# Designing a minibinder for ubiquitin-conjugating enzyme E2 W

The chosen site on ubiquitin-conjugating enzyme E2 W poses a mixed chemical problem. The edge of a strand offers backbone groups for hydrogen bonding, while the helix beside it presents largely nonpolar side chains. A binder has to meet both surfaces with a single fold. All structures and outcomes here come from evaluating computer models of the interface, and none is an experimental measurement.

Target sequence: MCHLFQQGEKFELEFNFGPNYPLESPQVIFVGNNVPIHPHIYSNGHICLDVLYNHWSPVQTVASICLSLQSMLSSCTKKEPPPDNATYVKTARANPKHTAWAFHDDTV

Starting binder, 69 residues: MSEEEVERILRELREKFPGLHFELDYDARRNRLLITAYRIAGKRPGSLKVGPDPEEMRIRVRTEAVPAQ

Backbone model:
């Protein structure tokens, strides 16, 4: 089943829609005290998910983004934070759209 | 984003995640949507009330707190 709800009873997800939405993706982060533990989710709530960045399409909706996120969480075989979590969180900007994500063969 | 669009989002979420309860809090001034998702409320988990009244899935729209000061 979905790991998202096996860890805690509730999760909070924040969408910030820019002036160019839906041509540009929204900023999407986990907030609150129940950020999931996952190799593509940083402890500050930033989410490494390609549909939010390189594979964004204007036909994506809030619900389809949530489905993609759930699929990422459900396909995880190892519940662990990103290997660079501490370094990333220490230096990250508030807006994860400023992060140079790598999606090809890197889990960071 | 309009209140109608937020309501559509809630309907889509319920459709795609039928085992979950959603509370949406939209801040129109910042164009920011907060989604709180959790298991359907109730006893372990079975006290879910089904039907028009019970799951009162309210969208909380946080209209701009105009100002003050």
């Amino acid at each position: 089943m979905c790991h998202l709800f096996q860890q805690g009873e509730k999760f909070e997800l924040e969408f910030n829609f820019g002036p160019n939405y839906p041509l540009e993706s929204p900023q999407v982060i986990f907030v609150g005290n129940n950020v999931p533990i996952h190799p593509h989710i940083y402890s500050n709530g930033h989410i490494c998910l390609d549909v939010l960045y390189n594979h964004w399409s204007p036909v994506q909706t809030v619900a389809s983004i949530c489905l993609s996120l759930q699929s990422m969480l459900s396909s995880c075989t190892k519940k662990e934070p990103p290997p660079d979590n501490a370094t990333y969180v220490k230096t990250a900007r508030a807006n994860p759209k400023h992060t140079a994500w790598a999606f090809h063969d890197d889990t960071v | 984003m309009s209140e109608e669009e937020v309501e559509r989002i809630l309907r889509e979420l319920r459709e795609k995640f039928p085992g979950l309860h959603f509370e949406l809090d939209y801040d129109a001034r910042r164009n920011r949507l907060l989604i709180t998702a959790y298991r359907i409320a109730g006893k372990r988990p079975g006290s879910l009330k089904v039907g028009p009244d019970p799951e009162e899935m309210r969208i909380r729209v946080r209209t701009e707190a105009v100002p003050a000061q």

In the starting model, the binder's second strand pairs with the target's strand from Phe11 to Phe17. The binder's first helix and the loop after it face the target's helix from Val62 to Gln70. Each mutant is made from, and compared with, the best design so far, called the template.

## The binder's sheet

Problem: Binder Ser47, in the third strand, has no lasting contact with the target. What follows from mutating Ser47 to Gly?

Solution: The mutation is predicted to be tolerated, and the template stays as it is. Glycine makes no lasting contact either. It usually makes a strand more flexible, but that seems to cost little here.

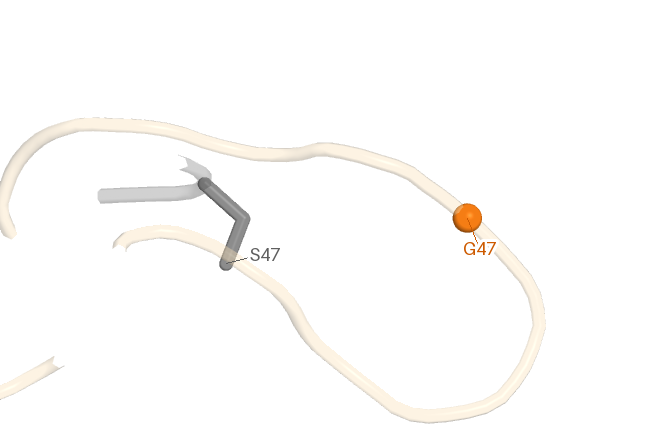
Ser47 to Gly, with the old binder overlaid on the new model; close-ups show the old side chain in gray, the new one in orange and target residues in blue, though none is near enough to appear here. Throughout, dashed lines are the polar contacts of just the one model drawn; the text counts only contacts that most of the models share.

Problem: Binder Tyr38, at the end of the second strand, rests against target Lys10. How does Tyr38 to Phe fare?

Solution: Computed binding is about level, so tyrosine stays. Phenylalanine still meets Lys10, which suggests that the ring supplies the contact and the hydroxyl adds little.

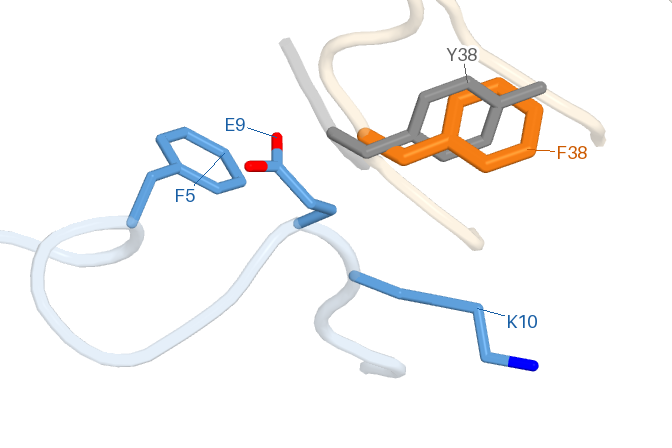
Tyr38 to Phe, with target Phe5, Glu9 and Lys10.

Problem: Binder Leu33, in the second strand, forms a backbone hydrogen bond with target Phe15 and touches target Phe17 and Val62. What does Leu33 to Phe do?

Solution: This mutant is far less likely to bind, by the model, and is set aside. It cannot be placed reliably on the target, so its contacts are unknown. Leucine sits between the target's strand and helix, where a broad, rigid ring may not fit without disturbing the strand pairing.

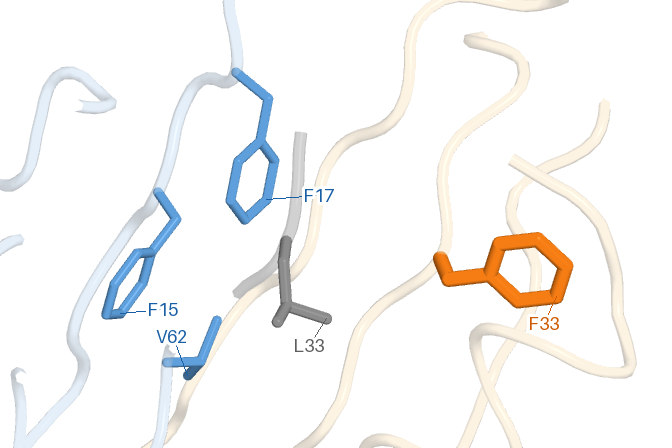
Leu33 to Phe, overlaid on the template's bound position, with target Phe15, Phe17 and Val62.

## The helix face and the strand edge

Problem: Binder Leu13, in the first helix, lies against target Ala63 and Cys66. What is the effect of Leu13 to Phe?

Solution: The mutation is predicted to be damaging, and leucine is kept. The ring touches Cys66 but no longer Ala63, and binder Phe17 loses its own contact with Cys66. The larger side chain probably alters how the two helices sit together.

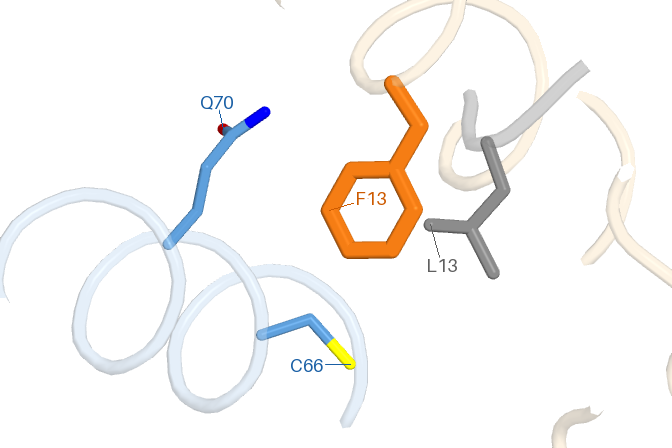
Leu13 to Phe, with the old binder overlaid on the new model and target Cys66 and Gln70 drawn.

Problem: Binder Ala37, in the second strand, touches target Phe5 and shares a backbone hydrogen bond with target Phe11. How does the model respond to Ala37 to Val?

Solution: It is predicted to be tolerated, leaving the template unchanged. Valine preserves the hydrogen bond but gives up the contact with Phe5. That contact appears dispensable, at least with a residue so well suited to strands.

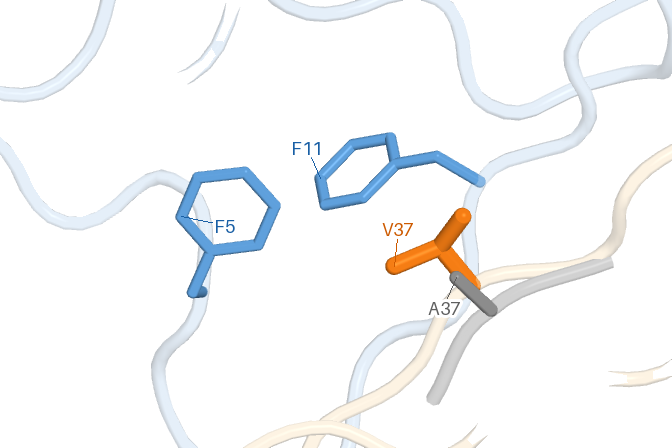
Ala37 to Val, with target Phe5 and Phe11.

Problem: Binder Phe17, in the loop after the first helix, leans on target Cys66, Leu67 and Gln70. What comes of Phe17 to Leu?

Solution: The mutation is predicted to be advantageous, and this mutant becomes the template. Leucine reaches the same target residues, and binder Glu12 gains a hydrogen bond to target Thr61. A smaller, more adaptable nonpolar side chain may cover this patch while letting the binder's helix settle more comfortably.

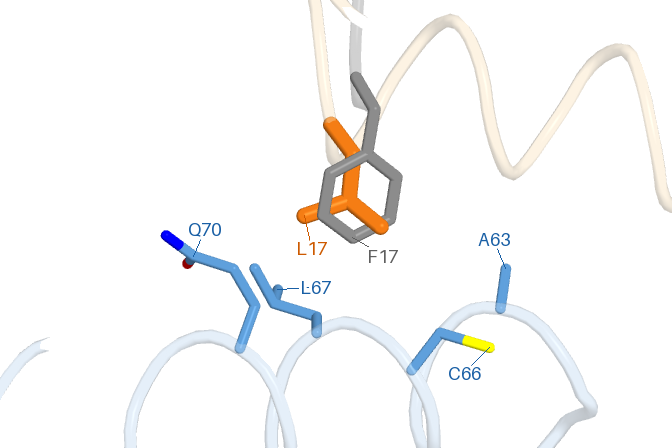
Phe17 to Leu, with target Ala63, Cys66, Leu67 and Gln70.

## Around the interface

Problem: Binder Glu64, in the fourth strand, has no persistent partner on the target. Where does Glu64 to Ile lead?

Solution: Computed binding goes down, so glutamate stays. Isoleucine also has no partner, while binder Lys16 loses touch with target Leu67. The contacts do not explain how this distant mutation acts; an effect on the binder's own fold is one possibility.

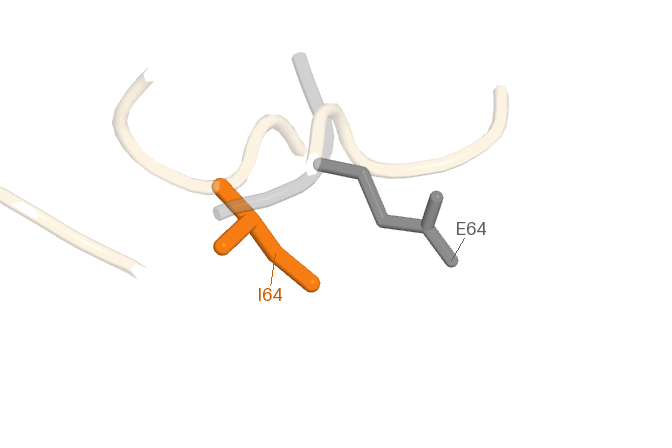
Glu64 to Ile, with no target residue near enough to be drawn.

Problem: In the template, binder Lys16 of the first helix lies along target Ala63, Ser64 and Leu67. What happens with Lys16 to Leu?

Solution: The calculation finds little difference, and lysine is retained. Leucine meets Ala63 and Leu67 but not Ser64, so nonpolar contact probably matters more here than charge. Binder Glu12 also loses its hydrogen bond to target Thr61 and its contact with Ala63, which suggests that neither is essential.

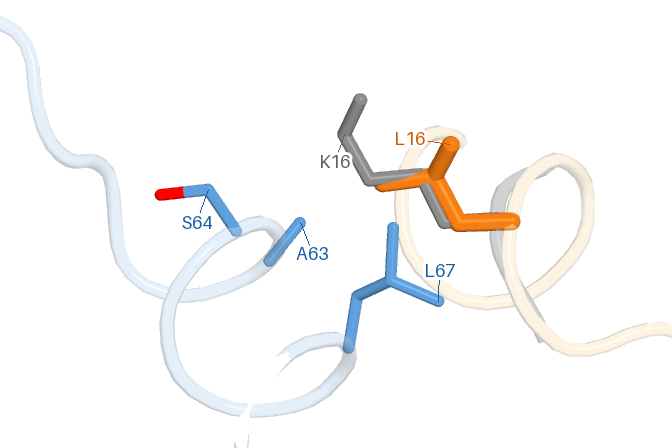
Lys16 to Leu, with target Ala63, Ser64 and Leu67.

## The paired strand

Problem: Binder Leu33 still bonds through its backbone to target Phe15, with its side chain against target Phe17 and Val62. How does Leu33 to Asn compare?

Solution: It is strongly disfavored by the calculation and is dropped. No dependable bound arrangement emerges. Asparagine is near leucine in size, but its polar amide would be poorly satisfied among nonpolar neighbors. Together with the phenylalanine mutant, this implies that the position needs both nonpolar character and the proper shape.

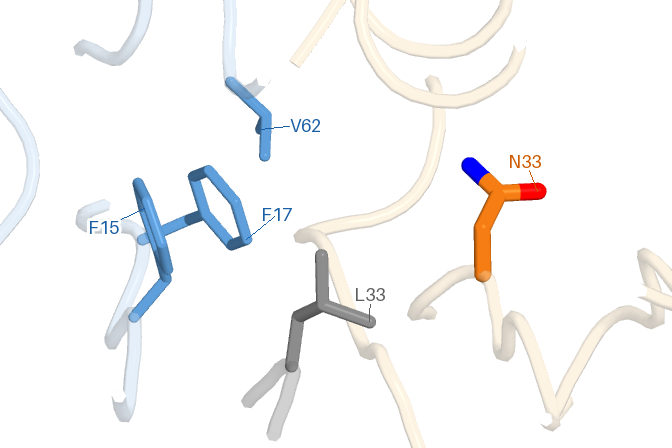
Leu33 to Asn, overlaid on the template's bound position, with target Phe15, Phe17 and Val62.

Problem: Binder Ala37 contacts target Phe5 and is hydrogen bonded to the backbone of target Phe11. What is expected of Ala37 to Pro?

Solution: The mutant is less likely to bind, by the model, and alanine remains. Proline keeps the Phe5 contact but loses the hydrogen bond, and binder Thr36 parts from target Glu12. Proline has no backbone NH to donate and fits poorly into a regular strand. Since valine makes the opposite trade without a predicted cost, the backbone pairing seems the more important feature.

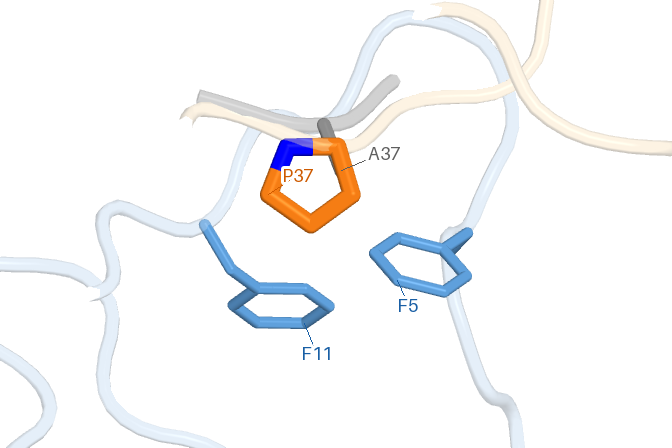
Ala37 to Pro, with target Phe5 and Phe11.

## The loop after the first helix

Problem: Binder Leu20 sits in this loop against target Phe5. What results from Leu20 to Arg?

Solution: Computed binding falls, and the template is unchanged. Arginine forms a hydrogen bond to target Gln70 but leaves Phe5. Binder Ala37 and Arg39 lose Phe5 as well, and binder Lys16 loses target Leu67. The new polar bond apparently cannot make up for the lost cover over nonpolar surface.

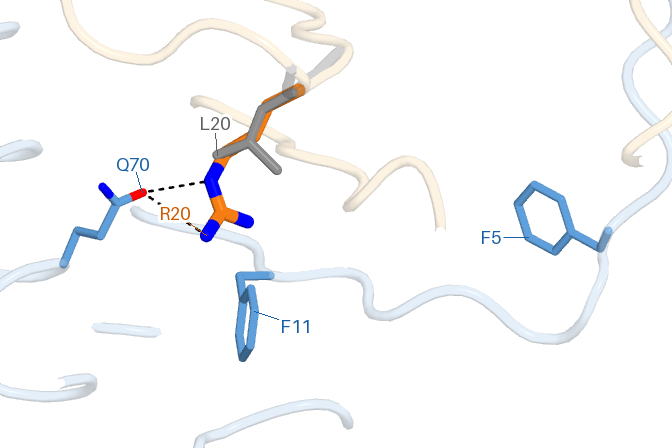
Leu20 to Arg, with target Phe5, Phe11 and Gln70.

Problem: Binder Leu17 covers target Cys66, Leu67 and Gln70. How does Leu17 to Gly turn out?

Solution: It is predicted to be severely damaging, so leucine stays. Glycine makes no lasting contact, the bond from binder Glu12 to target Thr61 disappears, and binder Lys16 leaves target Ala63. Although leucine does better than phenylalanine in the model, smaller is not always better: this patch seems to need a nonpolar side chain of moderate size.

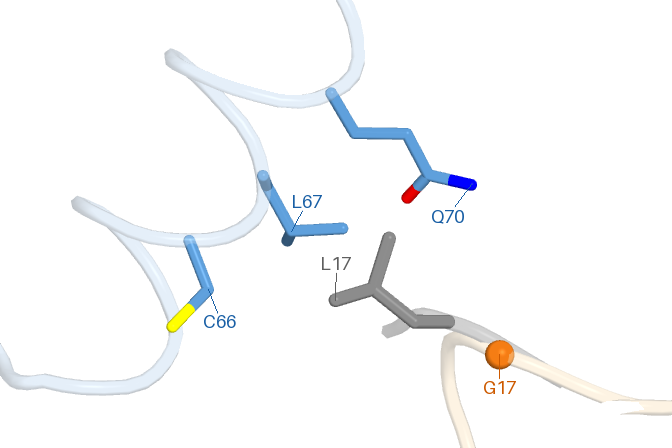
Leu17 to Gly, with target Cys66, Leu67 and Gln70.

## The outer strands and the first helix

Problem: Binder Pro52, in the third strand, makes no sustained contact with the target. What does Pro52 to Val bring?

Solution: It is favored by the calculation, and the new template carries both Leu17 and Val52. Valine does not engage the target either, so the contacts do not account for the gain. It restores a backbone NH and suits strands, and may therefore steady the binder's own sheet.

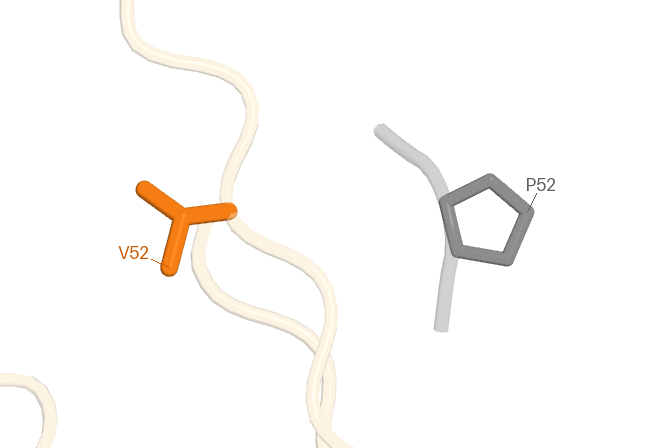
Pro52 to Val, with the old binder overlaid on the new model and no target residue near enough to be drawn.

Problem: Binder Leu13 still meets target Ala63 and Cys66. What does Leu13 to Phe do in the template that has Leu17 and Val52?

Solution: Computed binding goes down sharply, and the mutation is not kept. The ring now touches target Val62 as well as Ala63 and Cys66. However, binder Lys16 loses Ala63 and Ser64, and binder Leu17 loses Cys66. In both backgrounds, the extra bulk appears to make room for itself at its neighbors' expense.

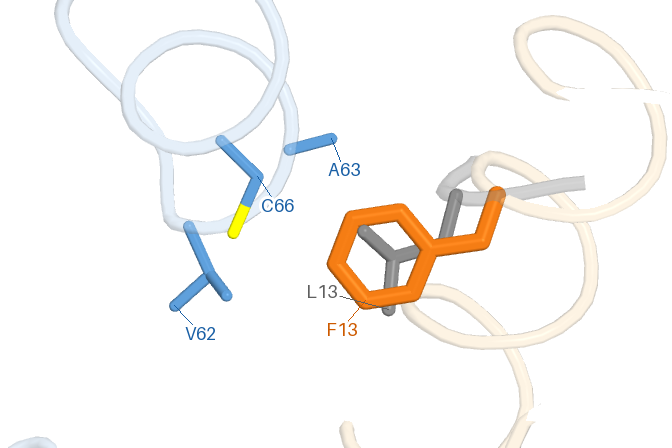
Leu13 to Phe, with target Val62, Ala63 and Cys66.

Problem: At the same position facing target Ala63 and Cys66, what is the effect of binder Leu13 to Ala?

Solution: This mutant is much less likely to bind, by the model, and leucine is retained. The model finds no convincing placement on the target. A methyl group probably leaves a gap between the helices and may also weaken the binder's core. With both larger and smaller replacements disfavored, leucine looks well matched to the space.

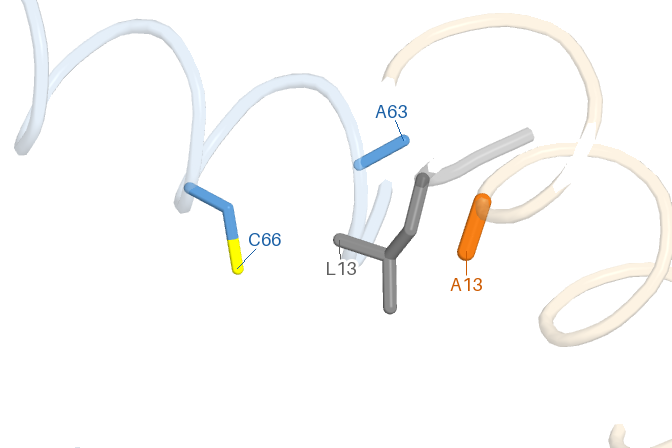
Leu13 to Ala, with target Ala63 and Cys66.

Problem: Binder Thr63, in the fourth strand, has no regular contact with the target. How does Thr63 to Phe fare?

Solution: It is predicted to be tolerated, and the template stands. The ring finds no partner on the target. Binder Lys16 loses target Ser64 and binder Thr36 loses target Glu12, suggesting that these contacts contribute little.

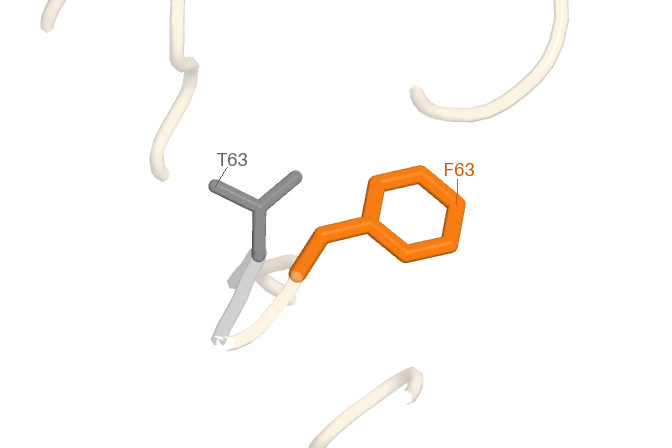
Thr63 to Phe, with no target residue near enough to be drawn.

## What the target asks of a binder

The best design carries Phe17 to Leu and Pro52 to Val. It is predicted to bind far better than the starting design, and its interface is modelled with confidence.

Final binder sequence: MSEEEVERILRELREKLPGLHFELDYDARRNRLLITAYRIAGKRPGSLKVGVDPEEMRIRVRTEAVPAQ

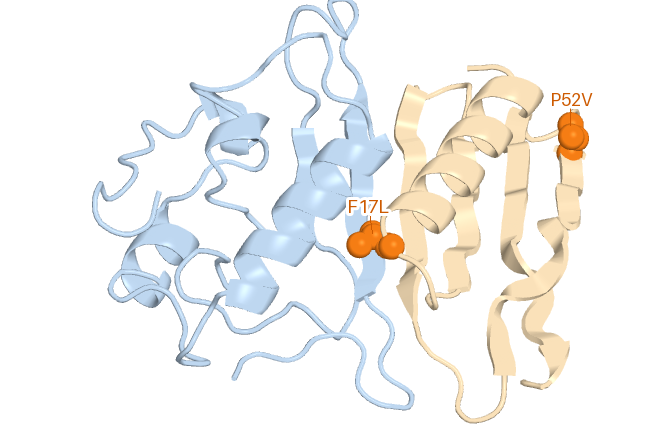
The final complex, with the target in pale blue, the binder in pale orange and the side chains that differ from the start as orange spheres.

The predictions favor a binder strand that pairs with the target's edge, with binder Asn31, Leu33, Ile35 and Ala37 bonding to the backbone of target Phe17, Phe15, Leu13 and Phe11, respectively. Alanine or valine serves at binder position 37, while proline is best avoided. Binder Arg32 adds a salt bridge to target Glu14, though no mutant tests its value.

Beside that strand, the predictions favor medium-sized nonpolar side chains. On the binder, these are Leu33 against target Phe17 and Val62, Leu13 against Ala63 and Cys66, Leu17 against Cys66, Leu67 and Gln70, and Leu20 against Phe5. Binder positions 16 and 38 are more forgiving, and away from the interface the model prefers Val52 and Glu64 to the alternatives tried. The things to avoid are aromatic bulk at binder positions 13, 17 and 33, very small residues at 13 and 17, and polar or charged side chains at 20 and 33.